# Substitutions in a minibinder against dTDP-4-dehydrorhamnose reductase

The target is dTDP-4-dehydrorhamnose reductase: MVKCLVLQAEHCLNLALRDTAAQRSDIAYVSAPEAVDVEVLASIKPEVVIVPPLADPGRCEPAVVYAHANRVEALLEACQTLRIPLVWCVSDAVYEDGAEGPIDEAVVPRPRDTAMRRLVAVGEGVRRYPQHLILRLGPLFGSEGDDAWLSDLVTALMHGETVRAPQDLVLCPTSVTAVARALTGMLLQLASGAGAWGTYHLCGTEPVSVFTFCSVVRTQLETRLEGVGVSMTLGELQALNQHHDTPLRRVLDCRRLLDVFGIHQKSWRVELGLMLDAWCQQNFPDREEADNGSPGTSRGETARA

The starting minibinder is: SWFEPTPLSEELKAKMARNMGKMNYYHTQGKVSDAFYISPAANLKKRSGLTDEELIKAIKTVYEEMKNQ

This is the structural model for those sequences.
Amino acid sequence: MVKCLVLQAEHCLNLALRDTAAQRSDIAYVSAPEAVDVEVLASIKPEVVIVPPLADPGRCEPAVVYAHANRVEALLEACQTLRIPLVWCVSDAVYEDGAEGPIDEAVVPRPRDTAMRRLVAVGEGVRRYPQHLILRLGPLFGSEGDDAWLSDLVTALMHGETVRAPQDLVLCPTSVTAVARALTGMLLQLASGAGAWGTYHLCGTEPVSVFTFCSVVRTQLETRLEGVGVSMTLGELQALNQHHDTPLRRVLDCRRLLDVFGIHQKSWRVELGLMLDAWCQQNFPDREEADNGSPGTSRGETARA
Amino acid sequence: SWFEPTPLSEELKAKMARNMGKMNYYHTQGKVSDAFYISPAANLKKRSGLTDEELIKAIKTVYEEMKNQ
């Protein structure tokens, strides 16, 4: 049993990790308390500590980015003292300017933003600890938890809000569920003695503009609502140009993860469909049974609001 | 966030109020779970600045429209 301590109990990756391991006997994820120091780690005795990513460090208040960096640095010191492996998930936004081609793990991030430079500097400290894993991630999407891009987008669309999204920012949308499964597979191999600590990239398989991703979500949501008999006027989409002469591309090369761990990238389109199916099932249940009335009748009776 | 917040206008607030009216209608028909209807309604009020009176008016208007389809 690999006992993993995961920071930020409400983060979408923390939730996805716990869900992934819910029926497993070989690995378990436990959410960390708000403060984690040497005493907490010595008491819990986890076999690995996991830090979820700060989703968009380039658009956070600098104080938030500095606080996250300082937290990881302190955690690294505690992990080194107790000889506990440290996993740090990092947003690909550290590659601030992107690149024309896919970015592999050999490319050193060189952001201009001062707070992001601090984050990168802490990452170099983490890389000096032999029992480290840095997982650089494409932009995460998920249906629940903090930093759940899809949840916020679906909520805005359902409300009828106009959603403005850049058409000149190309990213690989990355399923939080796929990341949780990939990280679980990596940790089980490392616990078996694979000796493959280091830095790895992971993202979904298809680069798209943020506007295109939002458009696909809107279309897929509309189709599913029609399938459950709900006629909703979803919010409209509006393309933004962030004044790039050439579209900014931030696409990770994930070949190392495949070569070392045998873990394949997942199609974000497939993962999106699965997430929206589950979301619809949860929120628009089949009306052959009353979902809120349960006193033995099979037909829909709902308390009037 | 990978997309920008929308500036609120009276036209946008009216659209948001109508969508809540549709969710209310579907909730009264048993097509929407309590969890989805109750929590999003509270979030909509916060985000839109809609008053209870404005929301109730939209709910009544949309209910009559949907009922007659």
């Amino acid at each position: 049993m690999v006992k993993c301590l995961v920071l930020q109990a409400e983060h979408c990756l923390n939730l996805a990790l716990r869900d992934t391991a819910a029926q497993r006997s070989d690995i378990a994820y436990v959410s960390a308390p708000e403060a984690v120091d040497v005493e907490v780690l010595a008491s819990i005795k986890p076999e690995v500590v996991i830090v979820p990513p700060l989703a968009d460090p380039g658009r956070c208040e600098p104080a938030v980015v500095y606080a996250h960096a300082n937290r990881v640095e302190a955690l690294l010191e505690a992990c080194q003292t107790l000889r506990i492996p440290l996993v740090w998930c990092v947003s690909d936004a550290v590659y601030e300017d992107g690149a024309e081609g896919p970015i592999d793990e050999a490319v050193v991030p060189r952001p201009r933003d001062t707070a992001m430079r601090r984050l990168v500097a802490v990452g170099e400290g983490v890389r000096r600890y032999p029992q480290h894993l840095i997982l650089r991630l494409g932009p995460l999407f998920g249906s629940e938890g903090d930093d759940a891009w899809l949840s916020d987008l679906v909520t805005a669309l359902m409300h009828g809000e106009t959603v403005r999204a850049p058409q000149d920012l190309v990213l690989c949308p990355t399923s939080v569920t796929a990341v949780a499964r990939a990280l679980t597979g990596m940790l089980l191999q490392l616990a078996s003695g694979a000796g493959a600590w280091g830095t790895y990239h992971l993202c979904g398989t298809e680069p798209v503009s943020v506007f295109t991703f939002c458009s696909v979500v809107r279309t897929q949501l509309e189709t599913r609502l029609e399938g459950v008999g709900v006629s909703m006027t979803l919010g409209e989409l509006q393309a933004l140009n962030q004044h790039h002469d050439t579209p900014l591309r931030r696409v990770l090369d994930c070949r190392r993860l495949l070569d070392v761990f045998g873990i394949h990238q997942k199609s974000w389109r497939v993962e999106l469909g699965l997430m929206l199916d589950a979301w619809c099932q949860q929120n628009f249940p089949d009306r052959e049974e009353a979902d809120n009335g349960s006193p033995g009748t099979s037909r829909g009776e709902t308390a009037r609001a | 966030s990978w997309f920008e917040p929308t500036p609120l206008s009276e036209e946008l607030k009216a659209k948001m109020a109508r969508n809540m009216g549709k969710m209310n209608y579907y909730h009264t028909q048993g097509k929407v779970s309590d969890a989805f209807y109750i929590s999003p309604a509270a979030n909509l009020k916060k985000r839109s600045g809609l008053t209870d009176e404005e929301l109730i008016k939209a709910i009544k208007t949309v209910y009559e429209e949907m009922k007659n389809q």

All structures and outcomes here are computed, not measured: each effect reflects how a structure prediction model rates the interface.

1. The starting design is the first template, and this candidate makes G30→W in a binder loop, where the glycine backbone hydrogen-bonds to target R287. The result is a predicted loss. The model cannot place the new binder with confidence, so there are no contacts to inspect. The loop may need glycine's flexibility or lack room for an indole ring.

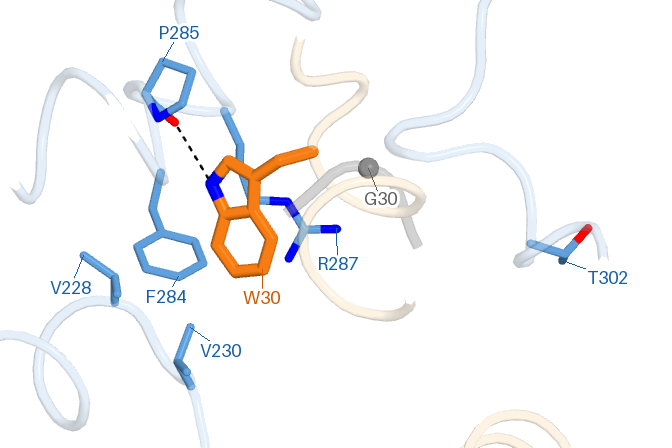
G30→W near target F284, P285 and R287, with the old side chain gray, the new one orange and target residues blue. Only one of the repeated predictions is pictured each time, with dashes for its possible hydrogen bonds; the text follows the consensus of the predictions, so the two can differ.

2. M16→Y in helix 1 comes with R47→K in helix 2. Both original residues meet target E161, the methionine by packing and the arginine through a salt bridge. Together the substitutions give a predicted loss. Y16 lies against target G160 and E161, K47 keeps the salt bridge, and binder N19 shifts a hydrogen bond from the backbone of target M158 to that of H159. These contacts offer no clear explanation.

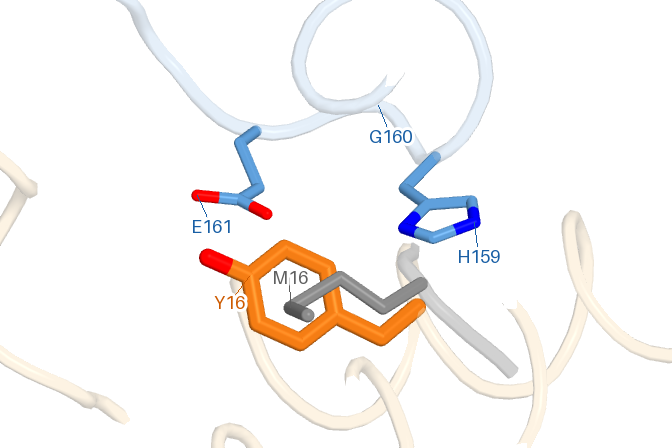
M16→Y beside target H159, G160 and E161.

3. The same partners of target E161 now change through M16→T and R47→Y. A loss is predicted. T16 only grazes target H159, Y47 hardly reaches E161, and the binder's K22 and F36 lose contact with target T233 and F284, respectively. Removing the positive charge and shortening residue 16 plausibly leaves E161 poorly partnered, though the two effects cannot be separated.

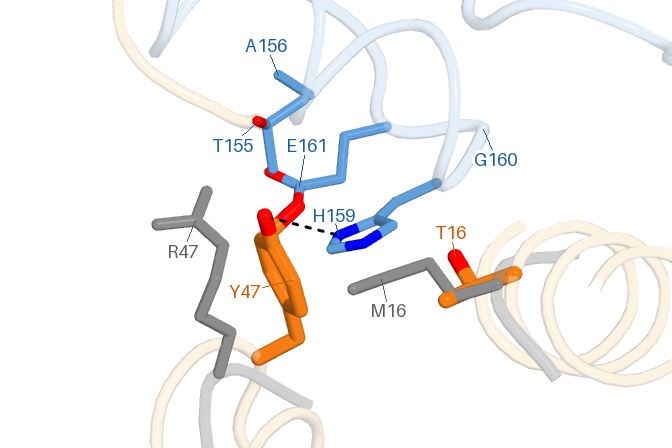
R47→Y and M16→T around target T155, H159 and E161.

4. N19→A removes a helix 1 amide that hydrogen-bonds to the target backbone at M158 and T233 and rests against H159 and M232. The prediction is essentially unchanged, and the template stays. A19 still touches target H159, while binder T6 and Y26 add packing with target R164 and M232, respectively. Hydrogen bonds can be worth little when they merely replace bonds to water, which may be the case here.

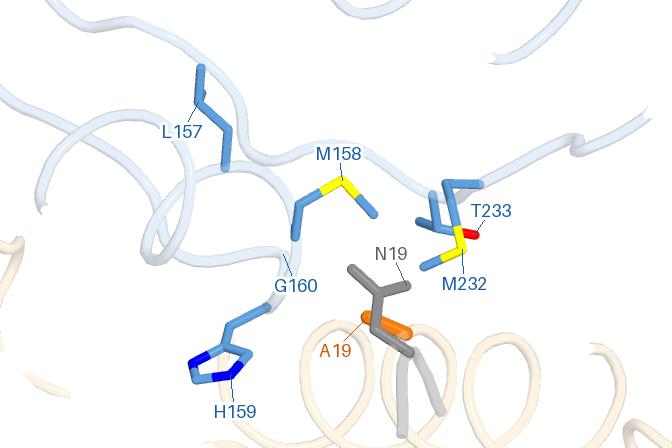
N19→A among target M158, H159, M232 and T233.

5. T28→Q alters a helix 1 position with no lasting contact to the target. Neither gain nor loss is predicted, so T28 remains. The glutamine finds no steady partner either, which suggests that the position lies outside the working interface.

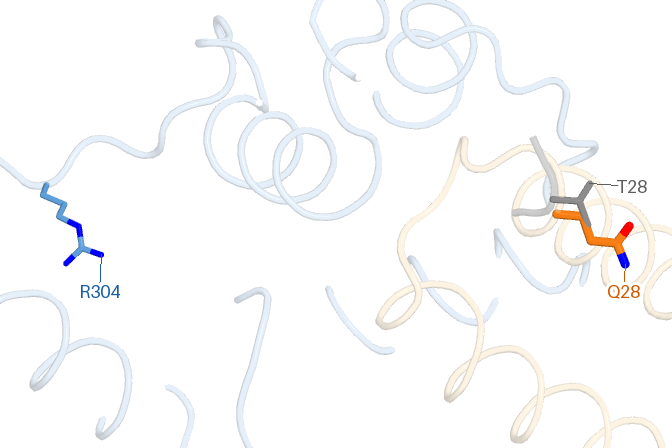
T28→Q with target R304.

6. This candidate combines F3→D in the N-terminal loop with F36→N in helix 2. F3 sits among target W149, D152, L153, V163 and A165, while F36 meets target M158, W279, N283 and F284. The pair brings a predicted loss, and no reliable placement of the binder emerges. Both patches are largely hydrophobic, so small polar groups probably cover them poorly, but either substitution could be responsible.

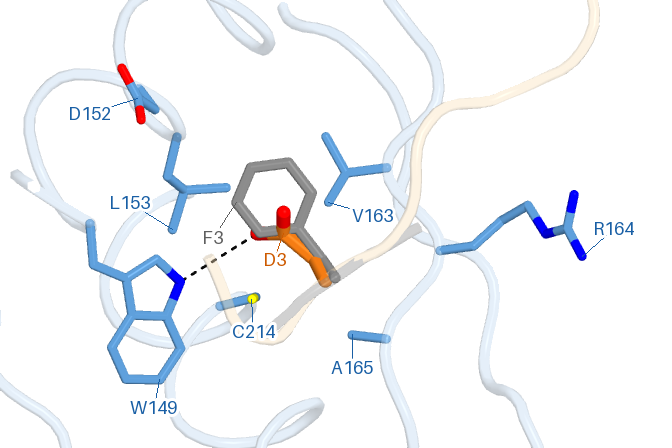
F3→D amid target W149, D152, L153, V163 and A165.

7. W2→K replaces a loop tryptophan that contacts target D56, P139, W149 and L171. The model predicts a loss. K2 forms a salt bridge with D56 and still touches W149, but gives up P139 and L171; the backbone of binder P40 also loses its hydrogen bond to target H159. The charge pair apparently cannot make up for the ring's broad nonpolar contact.

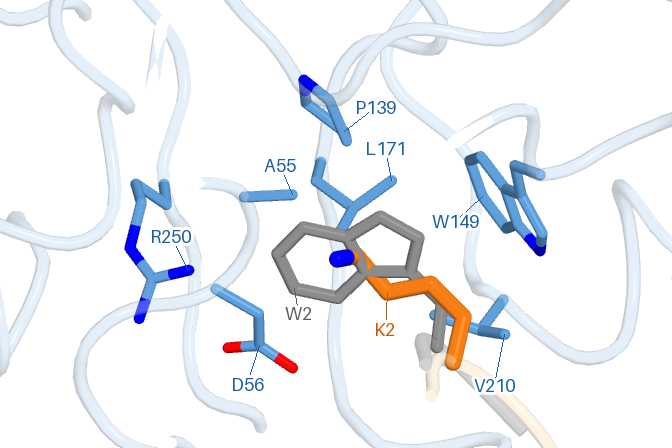
W2→K with target D56, P139, W149 and L171.

8. W2→Y changes that same tryptophan, alongside N43→K in helix 2, where the asparagine only brushes target H159. This is a predicted gain, and both substitutions enter the template. Y2 retains target D56, P139, W149 and L171 and adds V210, while K43 remains at the fringe of H159. A better aromatic fit is a plausible reason, although no candidate separates the tyrosine from the lysine.

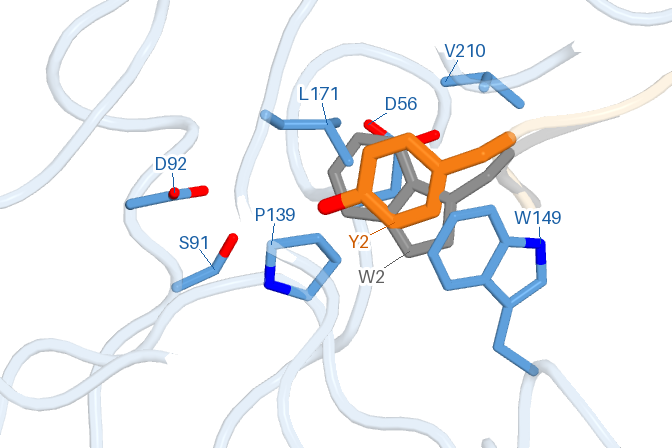
W2→Y with target D56, P139, W149, L171 and V210.

9. In helix 1, K15→Q replaces a lysine that makes only glancing contact with target H159, G160 and T233 through E236. The prediction holds level, and the substitution is not kept. Q15 skims H159, G160 and T233, and the backbone of binder S1 loses a hydrogen bond to target R59. So loosely engaged a position probably has little use for its charge.

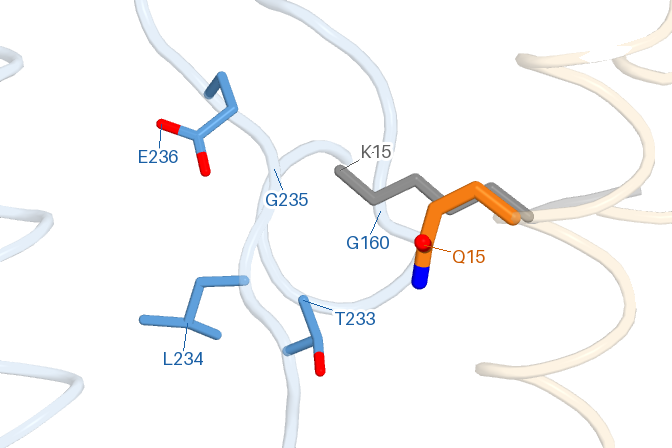
K15→Q near target G160, T233 and E236.

10. T6→A trims a loop threonine that lies against target T162 and R164 and hydrogen-bonds to the T162 backbone through both its main chain and its side chain. A predicted gain follows, and A6 joins the template. Alanine lacks the hydroxyl but keeps the main-chain bond and the packing, while binder P7 now meets target R164 and binder L12 meets T162. The smaller side chain may let this stretch settle more comfortably against the target.

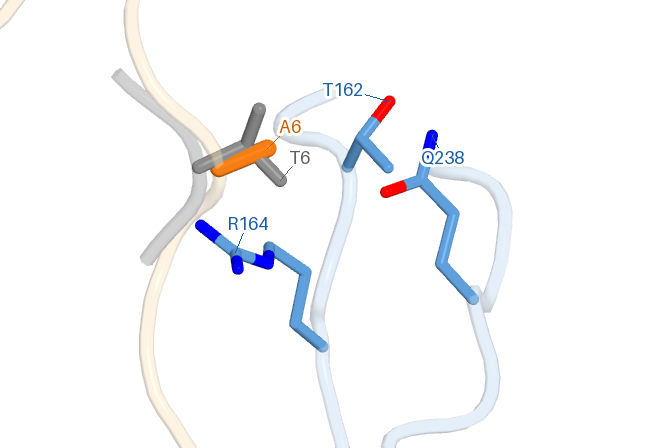
T6→A beside target T162 and R164.

11. K15→L and T28→H both fall in helix 1. In the current template, K15 touches target G160 and T233, hydrogen-bonds to the L234 backbone and forms a salt bridge with E236; T28 has no stable partner. The predicted effect is neutral, leaving the template as it is. L15 preserves the packing without the polar bonds, H28 stays unengaged, and binder N19 adds a hydrogen bond to the backbone of target H159. As with glutamine, the charge at position 15 seems dispensable.

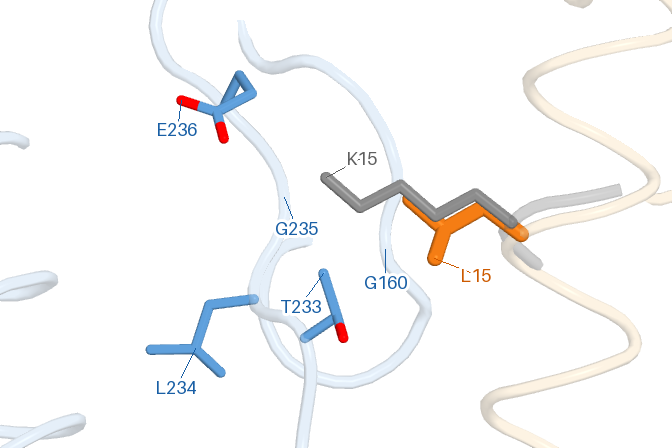
K15→L near target G160, T233, L234 and E236.

12. P40→Q and L44→E change helix 2 where it faces target H159, which the proline engages through a backbone hydrogen bond and the leucine through packing. The candidate shows a predicted gain and becomes the template. Both new side chains hydrogen-bond to H159. In helix 1, binder M16 gains contact with target H159, M23 with M232, and K22 trades a bond to the S231 backbone for one to T233. Polar partners may suit the histidine's imidazole ring better, but the credit belongs to the pair.

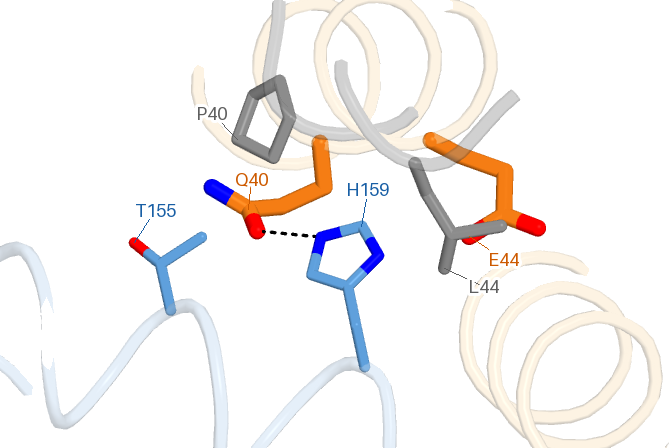
P40→Q and L44→E with target T155 and H159.

13. F3→V is paired with F36→E. In this template, F3 contacts target D152, L153, V163 and A165, and F36 contacts target W279, N283 and F284. The predicted loss is large. V3 reaches only V163 and A165, E36 reaches only N283, and binder E4 loses its salt bridge to target R164. Valine is probably too short for its patch, and glutamate is a poor neighbor for aromatic rings. As in candidate 6, each position's share is unknown.

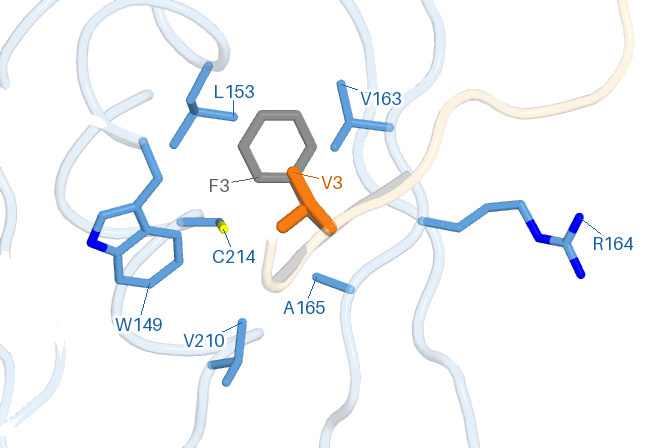
F3→V amid target W149, L153, V163 and A165.

14. L12→T and M16→S put small polar groups into helix 1. L12 lies at the edge of target G160 and T162, whereas M16 leans on target H159 and E161. The outcome is a predicted loss. T12 picks up contact with E161, but S16 leaves that residue and scarcely meets H159. Lost methionine packing may contribute, although M16 is never changed alone, and candidate 2 suggests that bulk there is not sufficient.

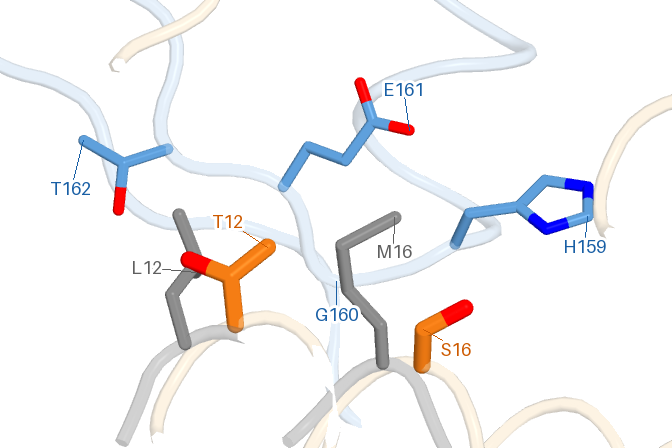
M16→S and L12→T along target H159, G160, E161 and T162.

15. P5→V and V32→I alter separate binder loops. P5 lightly touches target E161, T162 and R164, and V32 sits against target F284. With no appreciable change predicted, neither substitution is adopted. V5 rests on E161, I32 keeps F284, and binder E4 exchanges its salt bridge to R164 for packing. Isoleucine likely does much the same job as valine, and that salt bridge appears not to be essential.

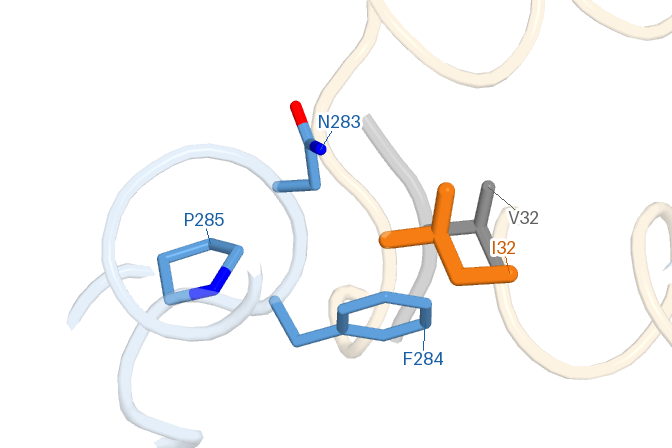
V32→I beside target N283, F284 and P285.

16. E4→M in the N-terminal loop accompanies Y26→T in helix 1. E4 holds target R164 by a backbone hydrogen bond and a salt bridge, and touches L240; Y26 covers target V230 and S231 and hydrogen-bonds to the S231 backbone. The combination yields a predicted loss. M4 keeps the backbone bond and packs against R164 and L240 without the charge pair, while T26 retains only V230. Since candidate 15 tolerates losing that salt bridge, removal of the tyrosine is the likelier cause, though it is not isolated.

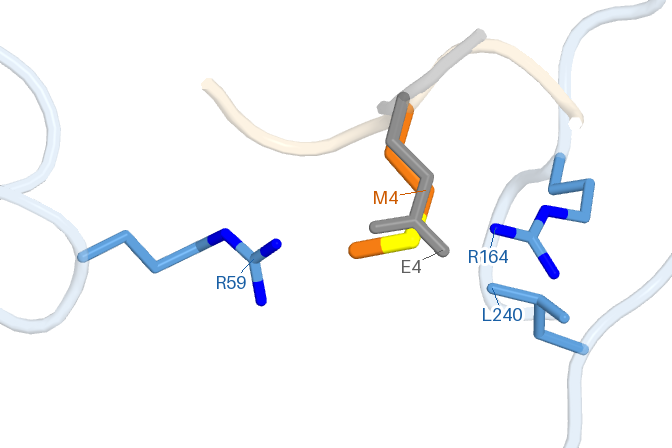
E4→M with target R59, R164 and L240.

The best design is candidate 12, which carries W2→Y, T6→A, P40→Q, N43→K and L44→E and shows a large predicted gain over the start, with a confidently modelled interface.

Its sequence is: SYFEPAPLSEELKAKMARNMGKMNYYHTQGKVSDAFYISQAAKEKKRSGLTDEELIKAIKTVYEEMKNQ

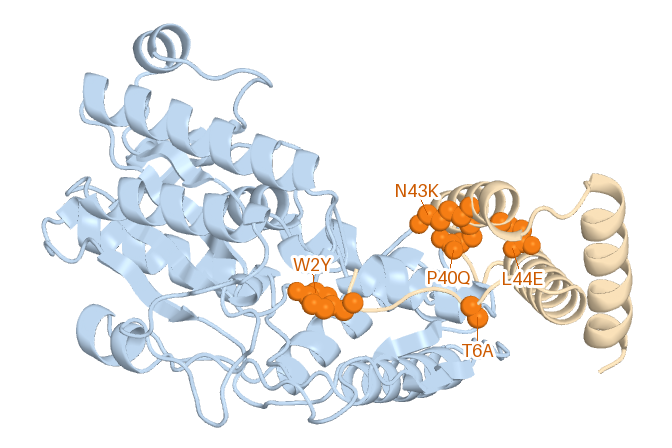
The whole final complex, with the target pale blue, the binder pale orange and side chains that differ from the start as orange spheres.

The predictions favor a binder that covers this target's nonpolar patches with aromatic side chains. Binder Y2 sits against target P139, W149, L171 and V210; F3 against L153, V163 and A165; Y26 against V230 and S231; and F36 against W279 and F284, with valine or isoleucine at position 32 also meeting F284. They also favor a small residue at binder position 6, in a loop whose backbone pairs with target T162 and R164.

Around target H159 and E161, the favored arrangement is more polar: hydrogen-bonding side chains at binder positions 40 and 44, arginine at 47, and methionine packing at 16. Binder positions 15, 19 and 28 tolerate the replacements tried. The predictions argue against tryptophan at 30, lysine at 2, and exchanging both phenylalanines for smaller or polar residues. Apart from T6→A, the gains come from paired substitutions, so those preferences are best supported as pairs.